A binder for this site had to cover exposed hydrophobic side chains, pair with the backbone of a strand, and cope with the charged residues around both. The target was the PDZ domain of the probable periplasmic serine endoprotease DegP-like from Chlamydia pneumoniae, and the binder was a nanobody, numbered here sequentially along its chain. All structures and changes in binding were computed, and none was checked by experiment.

Target sequence: QLIRDGQVTRGFLGVTLQPIDAELAACYKLEKVYGALVTDVVKGSPADKAGLKQEDVIIAYNGKEVDSLSMFRNAVSLMNPDTRIVLKVVRE

Starting nanobody: QVQLVESGGGLVQPGGRLRLSCAASGFESDGIYVQWYRQSPGTERELVAAIDIADGRTDYGDSVKGRFTISRDNAKTTVYLEMNSLKPEDTATYYCSAISDFQKYWGRGTQVTVSS

Initially, the binder's CDR3 set Phe102 among the target's Leu13, Val15, Leu17, Phe72, Arg73 and Val76, while CDR1 and CDR2 lay over the target's Phe12 and Val42. Binder Asp30 and Lys104 formed salt bridges with target Arg10 and Asp40, respectively. Each mutant was made from the incumbent, the best design so far, and compared with it. Edited positions always belong to the binder.

Phe102Leu, in CDR3, was predicted to be damaging. The phenylalanine had filled a largely hydrophobic pocket and made a main-chain hydrogen bond with target Leu17, whereas the mutant could not be placed reliably. Leucine is also nonpolar, so the pocket probably needed the ring's size and shape.

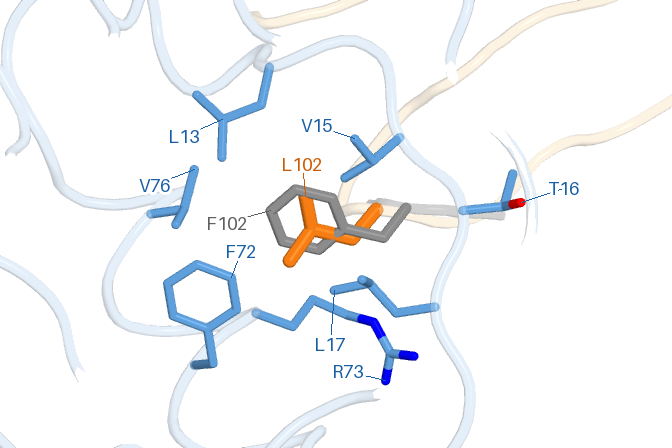
Phe102Leu is shown near target Leu17, Phe72 and Val76, with the old side chain gray, the new one orange and target residues blue. Only one of the repeated predictions is pictured each time, with dashes for its possible hydrogen bonds; a bond that most other predictions lack is treated as absent in the text.

Asp30Trp, in CDR1, was predicted to be tolerated. The salt bridge to target Arg10 gave way to packing against Arg10 and Ser77, with no net gain, so the starting design stayed.

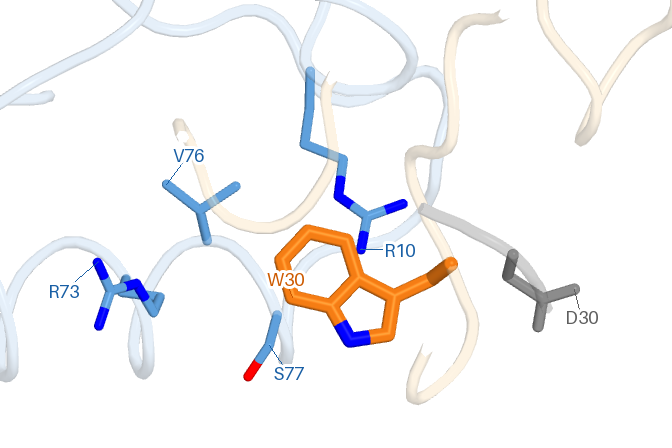
Asp30Trp is shown near target Arg10 and Ser77, with the old binder laid onto the new pose.

Asp30Leu was likewise predicted to be harmless. Leucine gave up the salt bridge and found no lasting partner, which suggested that this ion pair had contributed little.

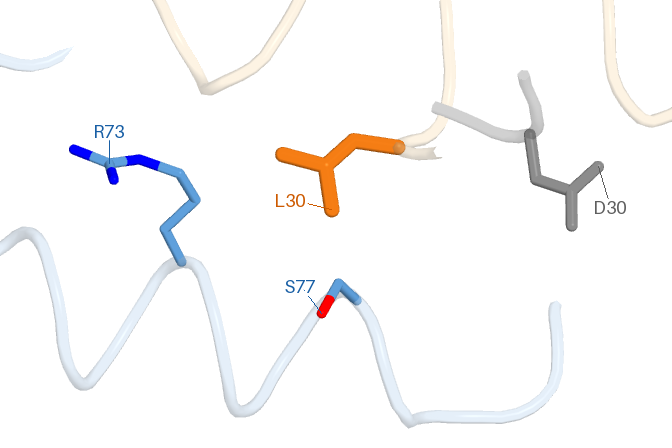
Asp30Leu is shown near target Arg73 and Ser77, with the old binder laid onto the new pose.

The mutant combining Asp30Asn with Ile99Phe in CDR3 was expected to be a weaker binder. Ile99 had rested on Thr16 in the target's strand, and the new binding mode was uncertain. Since position 30 had accepted other replacements, crowding by the ring at 99 was the likelier cause, although it was not tested alone.

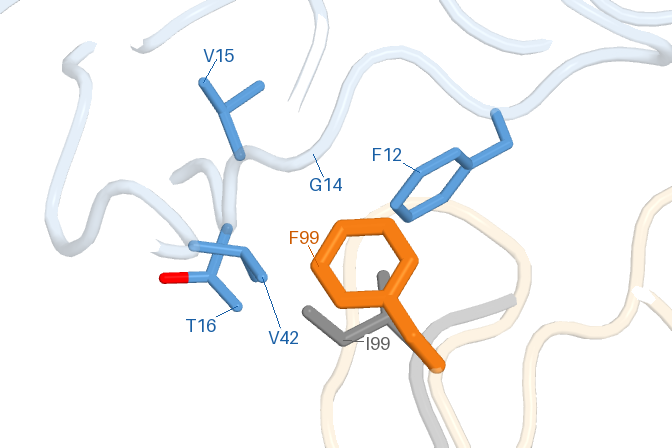
Ile99Phe is shown near target Val15, Thr16 and Val42.

Asp101Trp, in CDR3, was predicted to be tolerated. Aspartate had lain against target Arg73. Tryptophan kept that contact, added a backbone hydrogen bond to it, and reached Arg10, Val76 and Ser77. The wider footprint brought no advantage, and the edit was not kept.

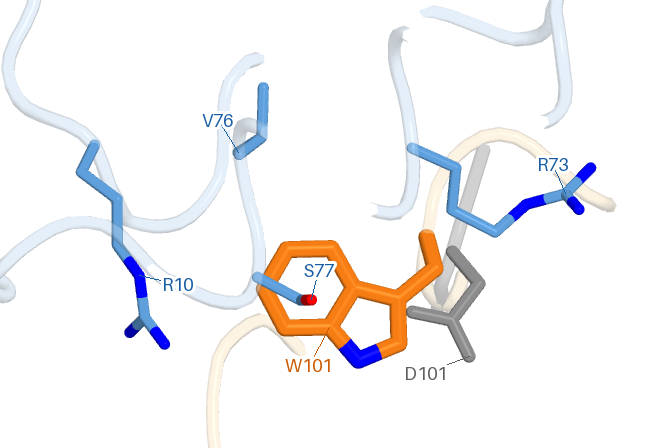
Asp101Trp is shown near target Arg10, Arg73, Val76 and Ser77.

Together, Tyr33Phe in CDR1 and Gln103Glu in CDR3 were predicted to be harmless. The ring at 33 stayed on target Val42 but left Phe12. Glutamate lost the glutamine's hydrogen bond to the target's Leu17 backbone and only grazed Thr16 and Arg73. The starting design remained the incumbent.

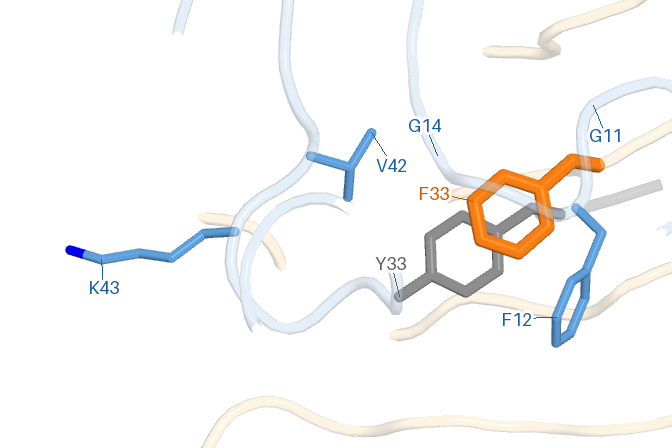
Tyr33Phe is shown near target Phe12 and Val42.

Gly31Glu in CDR1, paired with Ile99Glu, was predicted to be harmful. Gly31 had only skirted target Arg10 and Phe12, Ile99 had covered Thr16, and no dependable complex emerged for the mutant. Burying a carboxylate is costly and might explain the result, but either edit could have been responsible.

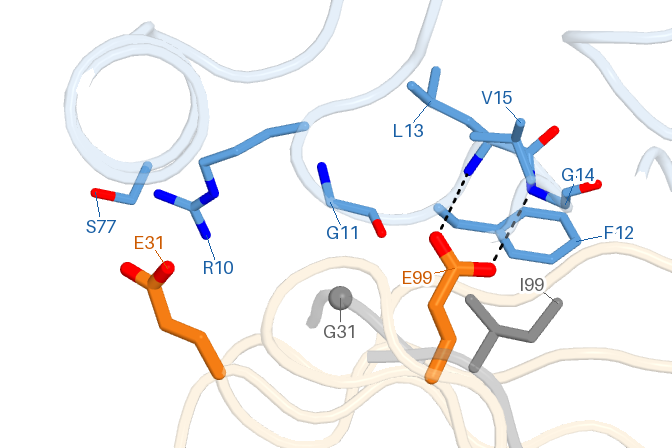
Ile99Glu and Gly31Glu are shown near target Arg10, Phe12 and Val15.

Asp30Asn with Phe102Ile was expected to give a weaker binder. The edits removed both the charge facing target Arg10 and the ring in the pocket, leaving the placement unresolved. The earlier single mutants pointed to the ring, for which isoleucine seemed as poor a substitute as leucine.

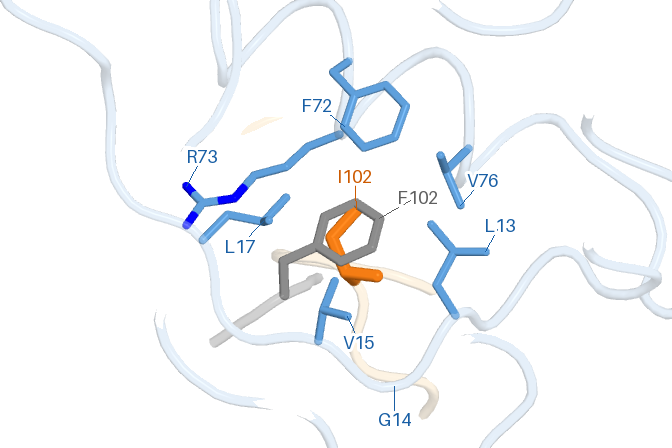
Phe102Ile is shown near target Leu17, Phe72 and Val76.

Asp52Asn in CDR2, together with Ile99Thr, was predicted to be advantageous, and this mutant became the incumbent. The binder shifted: residue 99 moved from target Thr16 to Val42, and residue 52 eased away from Phe12. The unedited binder Tyr33 gained a hydrogen bond to the Phe12 backbone and packing against target Gly14 and Ser45. A smaller side chain at 99, or the loss of a charge beside Phe12, may have allowed this seating. In the new position, binder Asp30 no longer paired with target Arg10, nor Gln103 with Leu17.

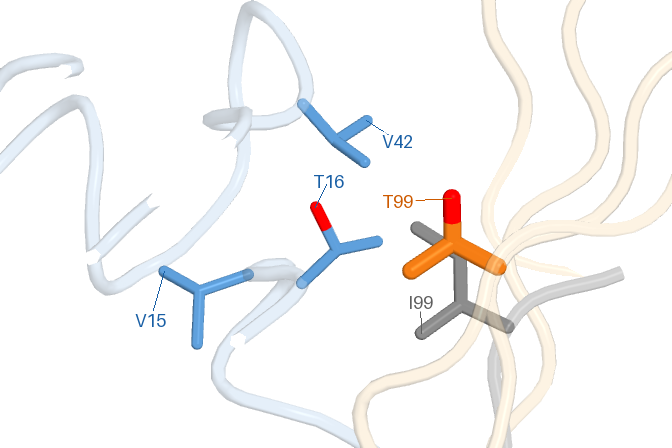
Ile99Thr is shown near target Val15, Thr16 and Val42.

Asp30Tyr with Tyr33Leu was predicted to be severely damaging. Asp30 had only brushed target Phe12, whereas Tyr33 had spanned Phe12, Gly14, Val42 and Ser45. The mutant had no trustworthy placement. Because phenylalanine at 33 had been accepted in the earlier pose, losing the aromatic ring was a plausible cause.

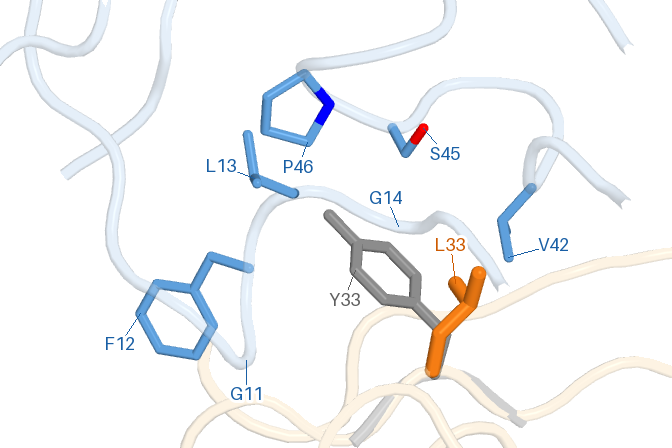
Tyr33Leu is shown near target Phe12, Val42 and Ser45, with the variant laid onto the earlier design's pose.

The mutant carrying Gln35Leu in CDR1 and Asp101Met was expected to be a much weaker binder. Gln35 had leaned on target Val42 and Asp101 on Arg73, and the new contacts could not be established. Position 101 had accommodated tryptophan before the shift, which cast some suspicion on the edit at 35, but the old contacts did not explain so large a loss.

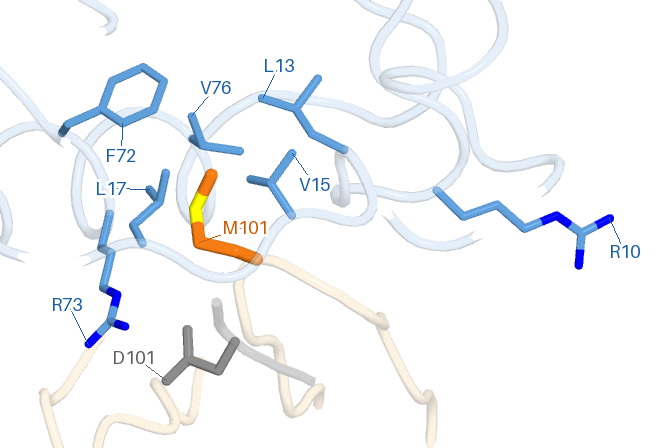
Asp101Met is shown near target Arg10, Arg73 and Val76.

Arg57Glu in CDR2, combined with Gln103Tyr, was predicted to be very harmful. Arg57 had sat near the like charge of target Lys49, so reversal might have helped, yet no credible complex resulted. Gln103 had made only glancing contact with target Thr16 and Arg73. A bulky ring next to binder Phe102 may have disturbed the loop, though the two edits could not be separated.

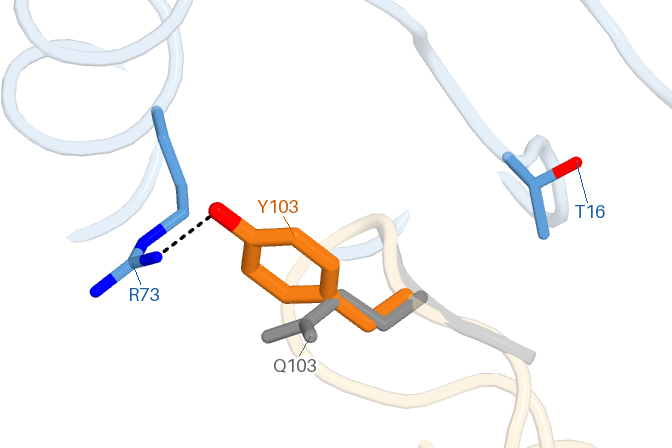
Gln103Tyr is shown near target Thr16 and Arg73.

Asp59Glu in CDR2 and Asp101Asn were jointly predicted to be tolerated, and were not carried forward. The longer acid at 59 still lay against target Lys43 and Gly44. Asparagine stayed on target Arg73 and added a backbone hydrogen bond, again suggesting that position 101 did not need a charge.

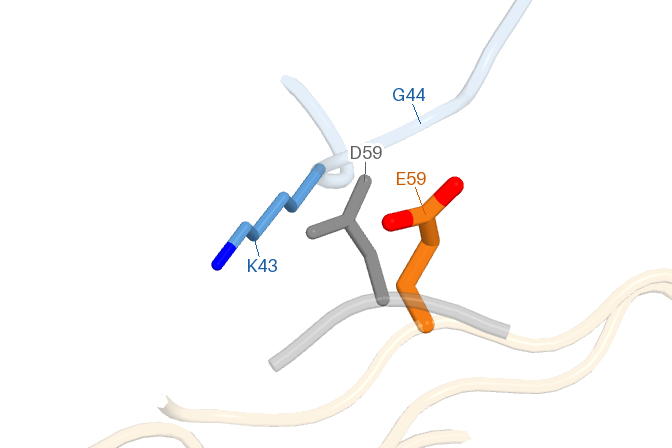
Asp59Glu is shown near target Lys43 and Gly44.

Gly31Arg was predicted to be helpful and gave a new incumbent. Glycine had scarcely reached target Gly11 and Phe12, while arginine lay against Phe12. Its long chain and flat, cationic tip suit an exposed aromatic ring, which probably explained the gain. Binder Tyr33 lost its hydrogen bond to the Phe12 backbone, so that bond appeared dispensable.

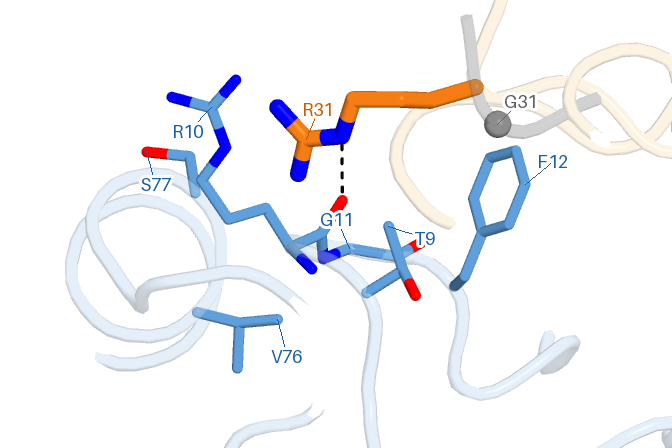
Gly31Arg is shown near target Arg10, Gly11 and Phe12.

Phe102Gln with Gln103Tyr was predicted to be highly damaging. Gln103 had been only marginally in contact with target Thr16, but Phe102 had still occupied the pocket, and the mutant's position was indeterminate. A polar amide would be a poor match for those hydrophobic walls, although the tyrosine had also appeared in an earlier large loss.

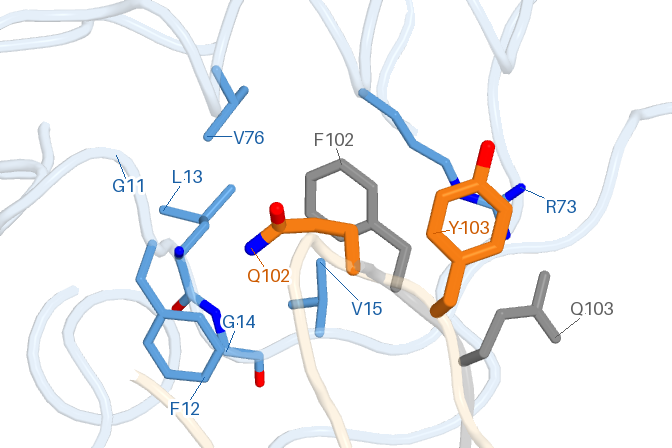
Phe102Gln and Gln103Tyr are shown near target Val15, Arg73 and Val76.

Asp30Val with Arg31Asp was expected to yield a far weaker binder. Asp30 had been peripheral, whereas Arg31 had covered target Phe12, and no convincing arrangement replaced theirs. A short acid could hardly cover the ring as arginine had. This agreed with the earlier result involving glutamate at 31, though neither acid was tried alone.

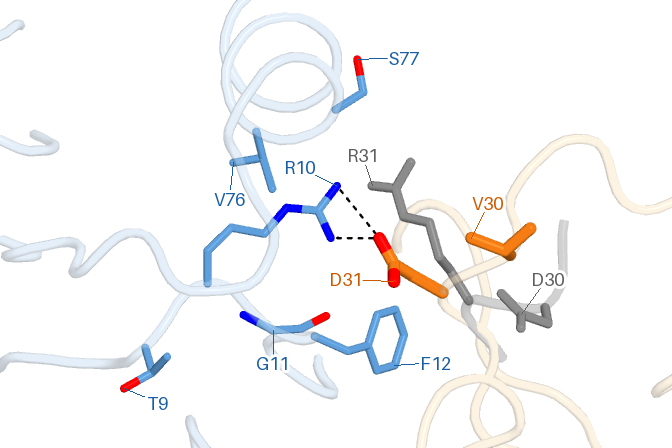
Arg31Asp and Asp30Val are shown near target Arg10 and Phe12.

Ala54Leu in CDR2, together with Gln103Glu, was predicted to be advantageous and was kept. Alanine had hardly reached target Phe12, but leucine packed against both Phe12 and Pro81. Glutamate exchanged a faint contact with target Thr16 for a salt bridge with Arg73. Binder Arg31 also gained contact with Pro81 and a hydrogen bond to the target's Met79 backbone. Gln103Glu had earlier been part of a neutral pair in another pose, so neither edit could take sole credit.

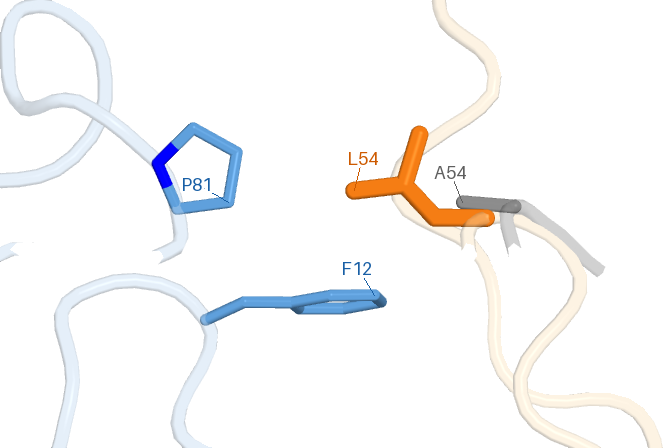
Ala54Leu is shown near target Phe12 and Pro81.

This mutant was the best overall, carrying Gly31Arg, Asp52Asn, Ala54Leu, Ile99Thr and Gln103Glu. It was expected to be a much stronger binder than the starting nanobody, although its modelled interface was only moderately certain.

Final nanobody: QVQLVESGGGLVQPGGRLRLSCAASGFESDRIYVQWYRQSPGTERELVAAINILDGRTDYGDSVKGRFTISRDNAKTTVYLEMNSLKPEDTATYYCSATSDFEKYWGRGTQVTVSS

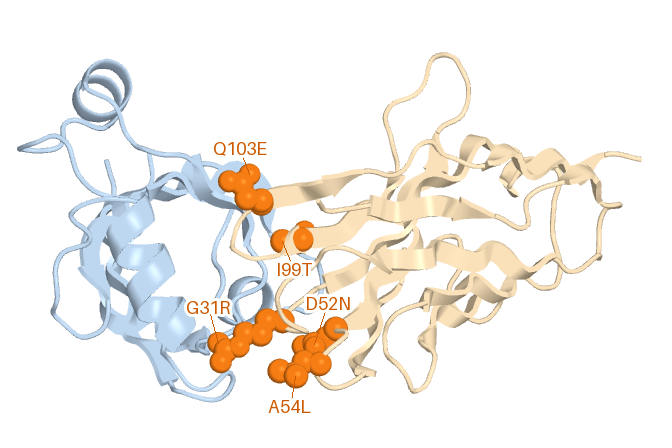
The whole final complex is shown with the target pale blue, the binder pale orange and the side chains that differ from the start as orange spheres.

Above all, the predictions favored phenylalanine at binder position 102, seated among target Val15, Leu17, Phe72, Arg73 and Val76 and backbone-paired with Leu17. They also favored covering the target's Phe12 and Pro81 with arginine at 31 and leucine at 54, alongside an aromatic ring at 33 that reached Val42. Threonine at 99 and asparagine at 52 were favored as a pair.

Around this core, the best model matched binder Asp101 and Glu103 to target Arg73, Asp59 to Lys43, and Lys104 to Asp40. Not every ion pair appeared necessary: positions 30 and 101 each accepted neutral or bulky replacements without gain, and the Lys104 bridge was never tested.

The clearest thing to avoid was a smaller, nonaromatic side chain at 102. On the weaker evidence of paired edits, the predictions also disfavored acids at 31, leucine at 33 or 35, phenylalanine or glutamate at 99, and tyrosine at 103.